Tuning a nanobody against an ArnR1-like winged helix domain

The target is an ArnR1-like winged helix-turn-helix domain-containing protein from Methanomicrobia, possibly just one domain of it.

Target sequence: MNTEGMPLWKGTLDIPPKIGDDTKKMKRGVSTRSRWEIIQDILDVIVTTENRAKKTRIMKMAYLDWKNFQRHFGFLIDSGFIVEIDDPSEGTVYGLTRRGKELRSKLKDLELVVSV

The binder is a 123-residue nanobody, starting as: QVQLQESGGGLVQAGSSLRLACAATGSISKNHTMGWYRQAPGKQRGMVAIIRLSGGTSYADSVKGRFTISRDNAKNTVYLQMNSLKPEDTATYYCHAQHYSIVDGDLDVIYYWGQGTQVTVSS

Backbone model:
């Protein structure tokens, strides 16, 4: 079935490049991300999924447990930074509003200032 | 244009229950975030309960366990069941709805408010 020269799937084939991404991960992957770092991660996931992201994808890719996700996600919806969209092919998906895009931009500016 | 019509307010004794209803009519889709805010004299308007398109809910800490928000999407109506009412719950209760639109390729949120319904809880 599988030979020594082919990666057996058991998990090696899709390992992403480690070094370029790890710099951002080290700053964010600490279990004590600030509220605003978490919000930035949520907004980034939505933007990178063509401004139409499913809730479960956001939760997974922003590295959130259910409780933290519900708190921050609810704030973003209720404050008008993201909206729910009834997509004919995907069901309920989420996108950034104009205010949400502005918030993301300001958070990125702040990150540059504090990251040195 | 969207119109929100509240009903169900009134004067009740502490410990009683009330059920508010808010019907949305006009150029509104059946599916968007709706909820209730309240304002007592001399206070800022504050969130009471929100129900989202997905069915997710949020509540103010002061009403958790006593108030329940629900919606009937077929009727574009949201309900607030208020149990164990306290004098501190006395306020004008406003229905609130968020609707999105697309302007020049961007999503925007439009907010709608009802005229308010008075809830008075006597001790």
């Amino acid at each position: 079935m599988n030979t020594e020269g082919m990666p057996l799937w058991k998990g090696t084939l899709d390992i992403p490049p480690k070094i370029g991404d790890d710099t951002k991960k080290m700053k964010r992957g600490v279990s004590t991300r600030s509220r605003w770092e978490i919000i930035q991660d949520i907004l980034d996931v939505i933007v990178t999924t063509e401004n139409r992201a499913k809730k479960t994808r956001i939760m997974k890719m922003a590295y959130l447990d259910w409780k933290n996700f519900q708190r921050h996600f609810g704030f973003l919806i209720d404050s008008g930074f993201i909206v729910e969209i009834d997509d004919p092919s995907e069901g309920t998906v989420y996108g950034l509003t104009r205010r949400g895009k502005e918030l993301r931009s300001k958070l990125k500016d702040l990150e540059l200032v504090v990251s040195v | 244009q969207v119109q929100l019509q509240e009903s169900g307010g009134g004067l009740v004794q502490a410990g009683s229950s009330l059920r508010l209803a808010c019907a949305a009519t006009g150029s509104i889709s059946k599916n968007h975030t709706m909820g209730w805010y309240r304002q007592a004299p001399g206070k800022q308007r504050g969130m009471v309960a929100i129900i989202r398109l997905s069915g997710g809910t949020s509540y103010a800490d002061s009403v958790k366990g006593r108030f329940t928000i629900s919606r009937d999407n077929a009727k574009n109506t949201v309900y607030l069941q208020m149990n164990s009412l306290k004098p501190e719950d006395t306020a004008t209760y406003y229905c609130h709805a968020q609707h999105y639109s697309i302007v020049d390729g961007d999503l925007d949120v439009i907010y709608y408010w009802g005229q308010g319904t008075q809830v008075t809880v006597s001790s």

The target's site includes a helix bearing Ile77 and Asp78, a strand from Ile82 to Asp86, and the stretch from Gly95 to Lys101. Numbering is sequential along each chain, with no antibody scheme. Every structure and change in binding here is computed rather than measured. Each trial mutates the template, meaning the best design so far.

Q: The binder's CDR3 residue Leu107 packs against target Val83, Ile85 and Gly95 through Thr97. Is L107F predicted to hold on more tightly?

A: Seemingly yes, and it becomes the template. Phe107 trades target Gly95 and Leu96 for target Arg52, keeping a backbone hydrogen bond to target Arg98. The ring may suit this largely nonpolar patch.

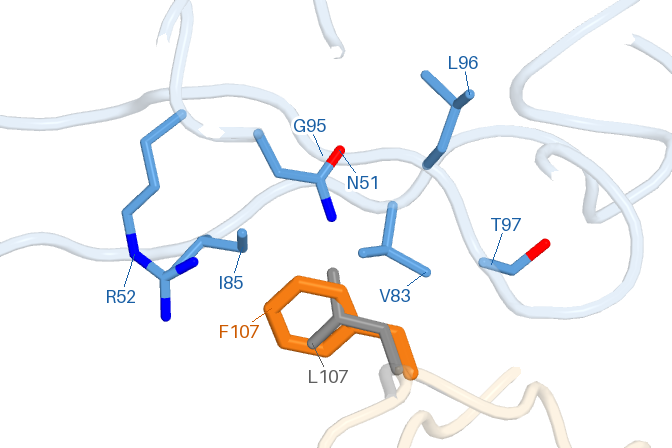
L107F near target Val83, Ile85 and Thr97, with the old side chain gray, the new one orange and target residues blue. In every panel, a dashed line is a polar contact in that particular model; the discussion ignores those that don't recur across predictions.

Q: The binder's His32, in CDR1, has no steady contact, while Phe107 covers that patch. Suppose H32N+F107I were present. Would predicted binding be poorer?

A: No, better, and both mutations carry forward. The pose shifts. Asn32 hydrogen-bonds to the target backbone at Ile77, Ile82 and Glu84, and Ile107 regains target Gly95 and Leu96. A small amide plausibly suits exposed backbone, but neither mutation can take sole credit.

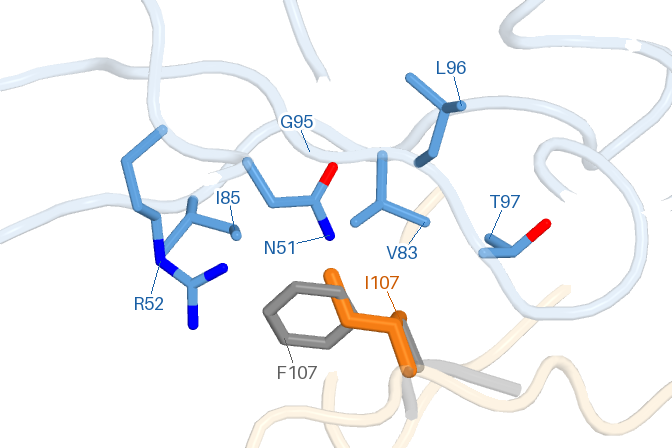
F107I beside target Val83, Gly95, Leu96 and Thr97.

Q: Leu53, in the binder's CDR2, only grazes target Glu84. Does L53K retain less predicted affinity than the template?

A: Yes, far less. Lys53 merely brushes target Glu84 and Asp86, while the binder's Ile50, Ser54 and Gln98 each lose a contact. The charge seems to find no firm partner here.

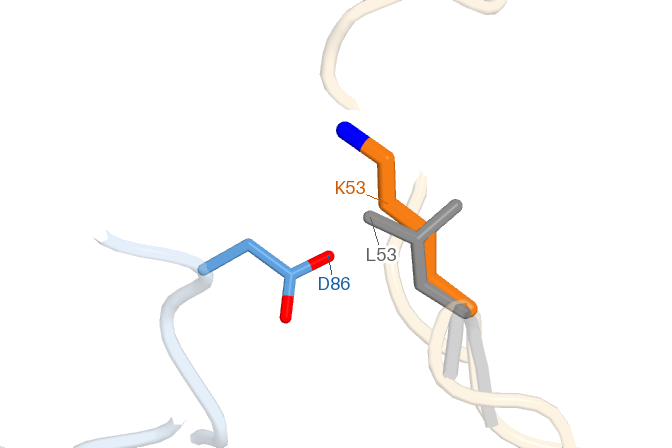
L53K near target Asp86, with the old binder laid onto the new pose.

Q: The binder's Met34 and Ser101 have no steady contacts, Leu53 skims target Glu84, and Asp106 pairs with target Lys101. Is M34V+L53R+S101I+D106E a predicted improvement or a regression?

A: An improvement, and all four join the template. Arg53 makes a backbone hydrogen bond with target Glu84 and a salt bridge with target Asp86. Glu106 keeps its salt bridge and packs against target Arg98, while Val34 and Ile101 stay out of contact. Longer reach at 53 and 106 may help, though no mutation is isolated.

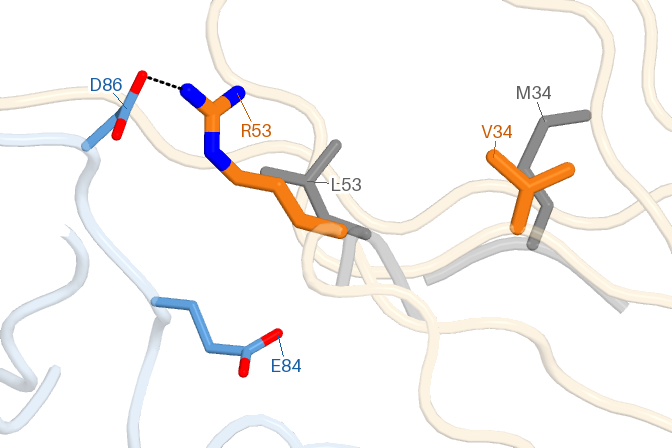
L53R and M34V, with target Glu84 and Asp86.

Q: The binder's Ile50 and Arg52 engage target Asp78, Ser54 bonds to target Glu84, and Ile107 covers the nonpolar patch. Is I50Q+R52Y+S54T+I107F expected to grip more tightly?

A: Seemingly not; its grip loosens sharply, and no reliable pose emerges. Tyrosine cannot replace the salt bridge to target Asp78, which is one possible cause.

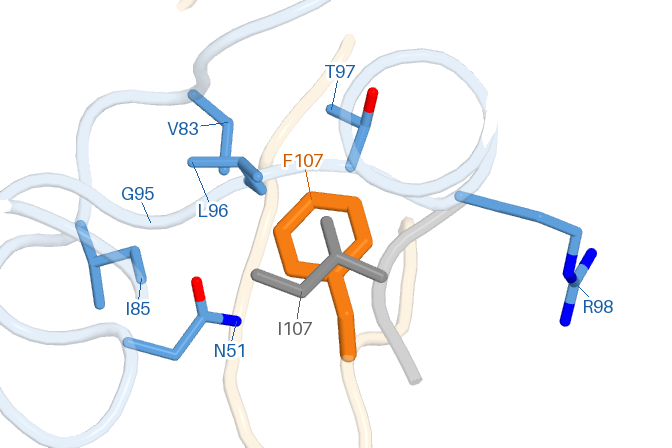
I107F with target Val83, Ile85 and Thr97.

Q: The binder's Thr33 lightly touches target Ile77 and Asp78. Suppose T33I were present. Would the modelled binder be poorer?

A: Yes, poorer. Ile33 packs against target Asp78 and no contact is lost, so the contacts leave the drop unexplained.

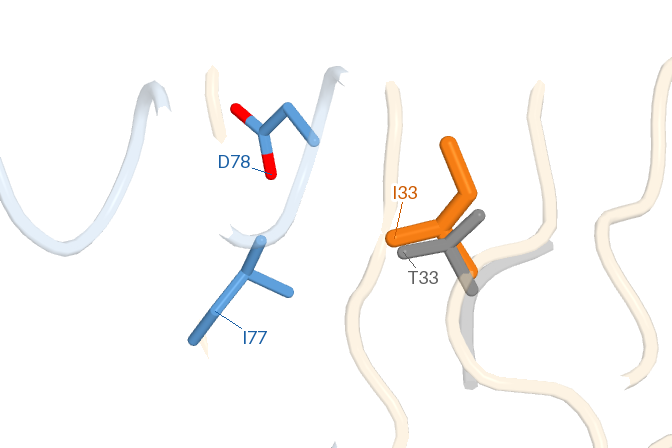
T33I beside target Ile77 and Asp78.

Q: The binder's Thr33 skims that helix, and Val109 rests on target Thr97. Does T33I+V109N retain less computed affinity?

A: Yes, much less. Ile33 packs against target Ile77 and Asp78, and Asn109 bonds to the backbone of target Gly80, but the binder's Asn32, Arg52 and Ser54 each lose a contact. The drop exceeds that of T33I alone, suggesting that Val109's nonpolar packing matters.

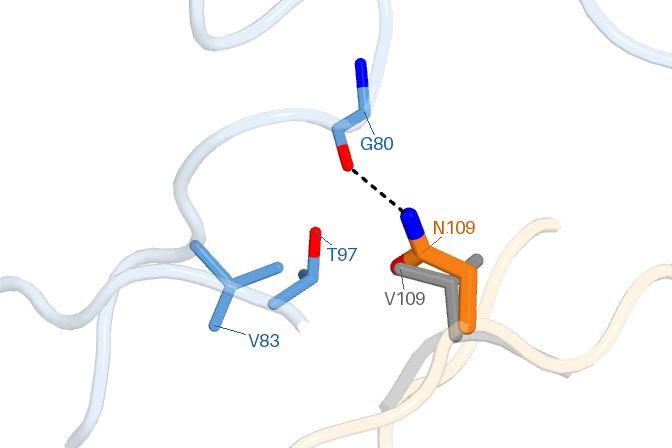
V109N near target Gly80, Val83 and Thr97, with the old binder laid onto the new pose.

Q: The binder's Ser54 bonds to target Glu84, Tyr100 lies on target Val83 and Ile85, Ile102 grazes target Arg52 and Ile85, and Glu106 pairs with target Lys101. Is S54Y+Y100R+I102K+E106M a predicted improvement or a regression?

A: A large regression, with no trustworthy placement. Putting charges beside nonpolar strand residues while removing a salt bridge could be responsible.

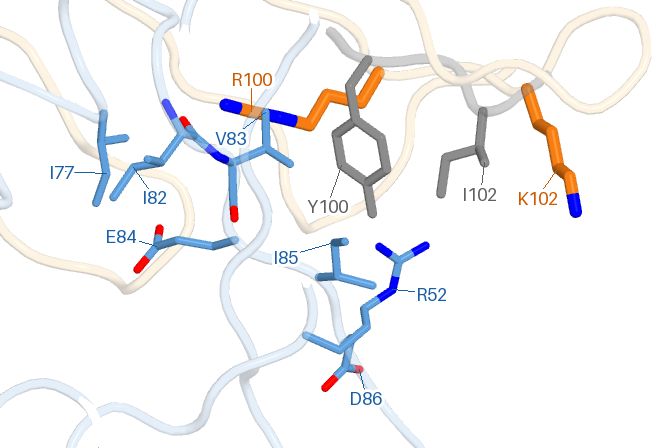
Y100R and I102K near target Arg52, Val83 and Ile85, with the variant laid onto the earlier pose.

Q: The binder's Thr33 brushes the helix, and Arg53 engages target Glu84 and Asp86. Is T33I+R53K predicted to hold on more tightly?

A: Seemingly not; its grip loosens. Ile33 meets target Asp78, and Lys53 keeps the salt bridge, but binder positions 53 and 54 each lose a hydrogen bond to target Glu84. T33I alone also falls behind, so lysine's share is unclear.

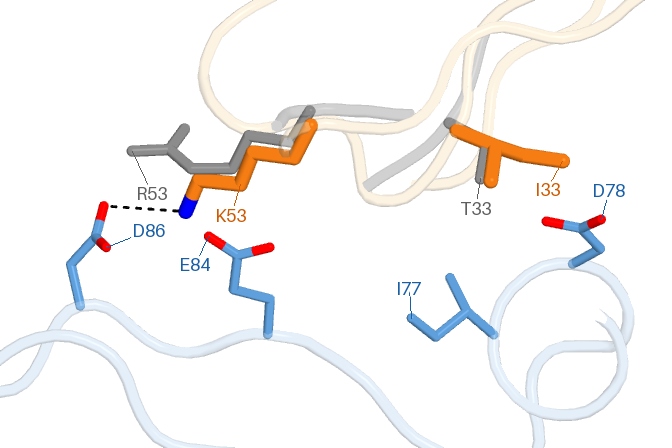
R53K and T33I with target Ile77, Asp78, Glu84 and Asp86, with the old binder laid onto the new pose.

Q: The binder's Thr33 sits lightly on the helix, and His99 has no steady contact. Suppose T33I+H99G were present. Would predicted binding be poorer?

A: Yes, poorer. Ile33 again meets target Asp78, and Gly99 makes no lasting contact. The binder's Arg53 gains a salt bridge to target Glu84, but its Asn32, Ile50 and Arg52 each lose a contact. T33I may be enough to explain the decline.

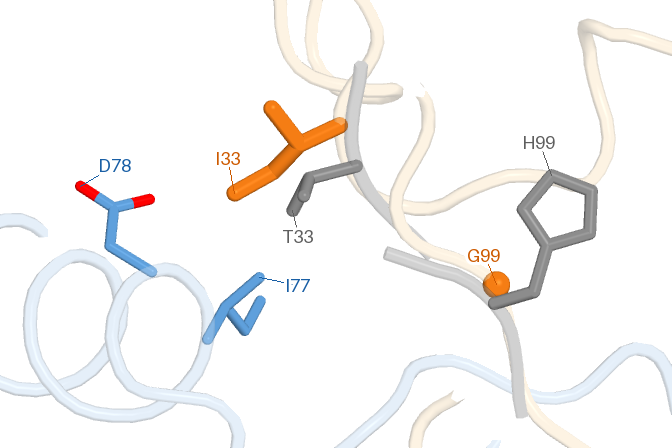
T33I and H99G, with target Ile77 and Asp78.

Q: The binder's Asn32 and Tyr100 hold the target strand, while Arg53 and Glu106 pair with target Asp86 and Lys101. Does N32S+R53H+Y100F+E106Y retain less predicted affinity?

A: Yes, far less, and the model cannot place it confidently. Giving up both salt bridges and shortening residue 32 probably costs too much.

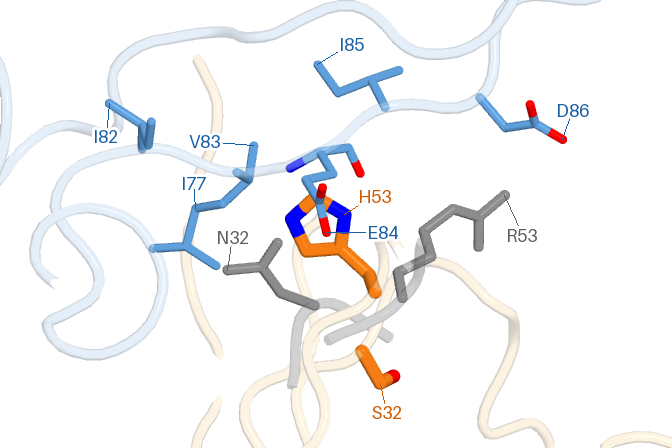
R53H and N32S along target Ile82 to Asp86, with the variant laid onto the earlier pose.

Q: The binder's Asn32 bonds to the strand's backbone, while Thr33, Ile102 and Tyr111 only graze the target. Is N32L+T33N+I102E+Y111E a computed improvement or a regression?

A: A regression. Glu102 gains a salt bridge to target Arg52, but Leu32 and Glu111 lose touch, Asn33 only grazes, and Ile107 leaves target Gly95 and Leu96. Leucine's side chain cannot hydrogen-bond, which likely contributes.

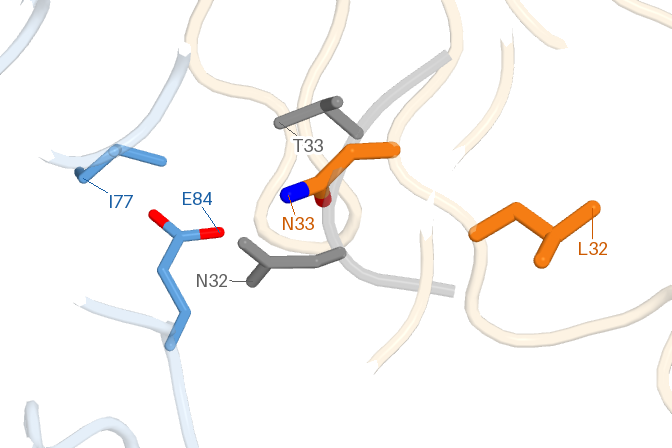
N32L and T33N near target Ile77 and Glu84, with the old binder laid onto the new pose.

Q: The binder's Ile107 covers the nonpolar patch, and Tyr111 skims target Ser79, Gly80 and Arg99. Is I107W+Y111W expected to hold on more tightly?

A: Seemingly not; its grip loosens. Trp107 keeps isoleucine's contacts and adds target Ile85, while Trp111 remains peripheral. The contacts do not account for the decline.

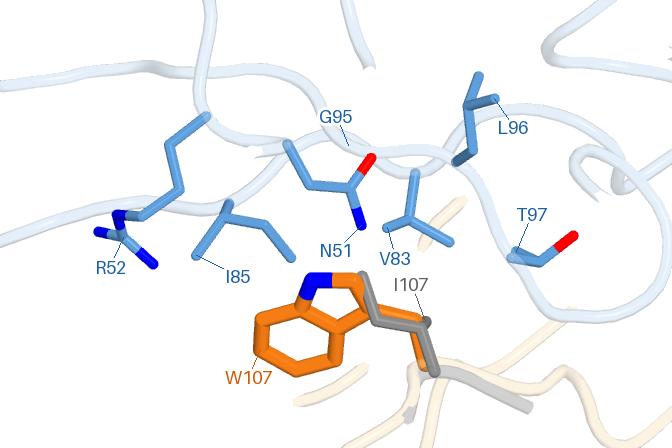
I107W against target Val83, Ile85 and Gly95 to Thr97.

Q: The binder's Asn32 and Tyr100 lie along the strand, Ile50 meets target Asp78, and Glu106 pairs with target Lys101. Suppose N32Y+I50K+Y100P+E106D were present. Would the modelled binder be poorer?

A: Yes, much poorer, with its position left uncertain. Tyrosine may crowd the strand, and proline may distort CDR3.

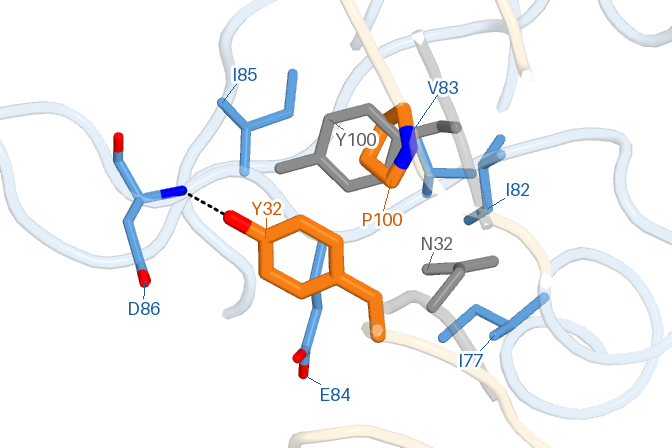
N32Y and Y100P near target Ile82 to Asp86.

Q: The binder's Arg52 pairs with target Asp78 and packs against target Gly74 and Ile77, while its Asp108 pairs with target Arg98. Does R52K+D108K retain less predicted affinity?

A: Yes, far less, with no convincing pose. Lys108 would face a like charge, and Lys52 lacks arginine's broad, flat tip. Either could matter.

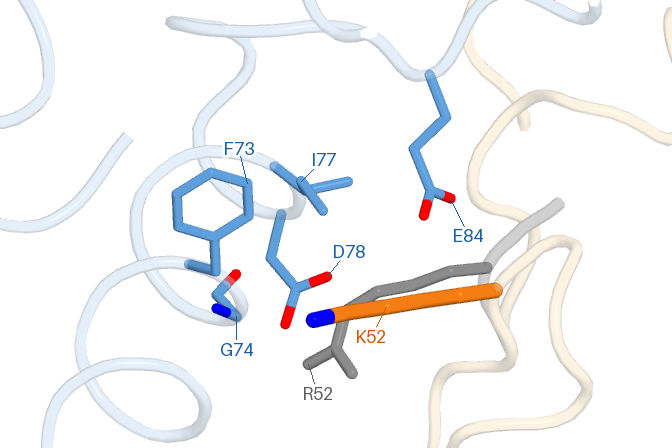
R52K near target Gly74, Ile77 and Asp78, with the variant laid onto the earlier pose.

Q: The binder's Arg52, Arg53 and Ser54 bind target Asp78, Asp86 and Glu84 respectively, and Ile107 occupies the patch. Is R52K+R53G+S54H+I107M a predicted improvement or a regression?

A: A large regression, without a dependable pose. Altering all three CDR2 partners of the target's acids is a plausible cause.

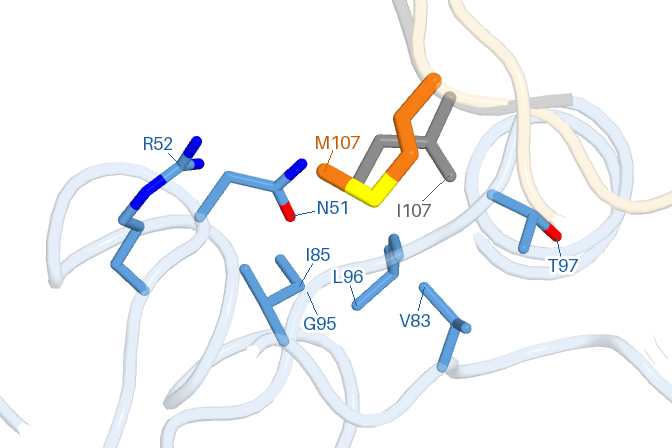
I107M with target Val83, Ile85 and Thr97.

Q: The binder's Ser58 and Gln98 hydrogen-bond to target Asp78, while Ile107 and Val109 both touch target Thr97. Is S58I+Q98S+I107W+V109Y predicted to grip more tightly?

A: Seemingly not; its grip loosens greatly in a different pose. Both hydrogen bonds vanish, Trp107 misses target Gly95 and Leu96, and Tyr109 lies on target Ser79, Gly80 and Arg99. Lost anchoring and added bulk may together displace the binder.

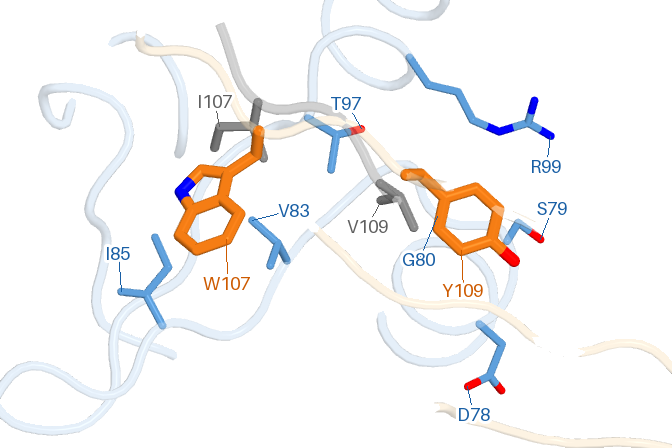
I107W and V109Y near target Gly80, Val83, Ile85 and Thr97.

The best design overall comes from the fourth trial and carries H32N+M34V+L53R+S101I+D106E+L107I. It is predicted to bind far better than the start, with a confidently modelled interface.

Final sequence: QVQLQESGGGLVQAGSSLRLACAATGSISKNNTVGWYRQAPGKQRGMVAIIRRSGGTSYADSVKGRFTISRDNAKNTVYLQMNSLKPEDTATYYCHAQHYIIVDGEIDVIYYWGQGTQVTVSS

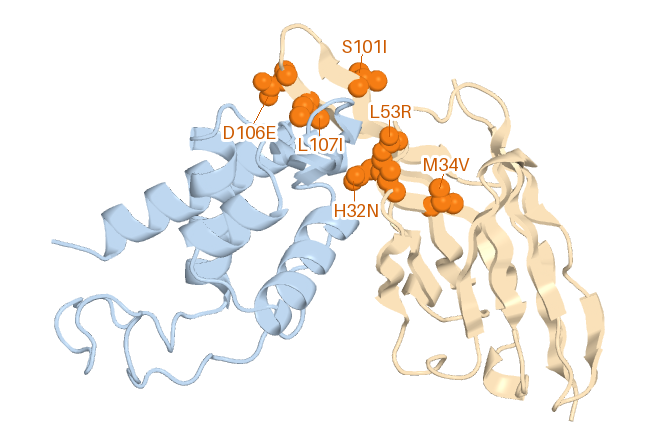
The final complex, with the target pale blue, the binder pale orange and side chains that differ from the start as orange spheres.

The predictions favor matched charges around a nonpolar center. Facing target Asp78, Glu84 and Asp86, they favor arginines at binder positions 52 and 53, hydrogen-bonding Ser54, Ser58 and Gln98, and packing from Ile50. Facing target Arg98 and Lys101, they favor acids at binder positions 108 and 106. Between these, the binder's Asn32 bonds to the strand's backbone, while its Tyr100, Ile107 and Val109 cover the surface around target Val83, Ile85 and Thr97.

On the binder, the predictions argue against isoleucine at 33, lysine at 53 and probably asparagine at 109. Variants with tryptophan at 107 or a reversed charge at 108 also fare worse, though those mutations, like most here, are only seen in combination.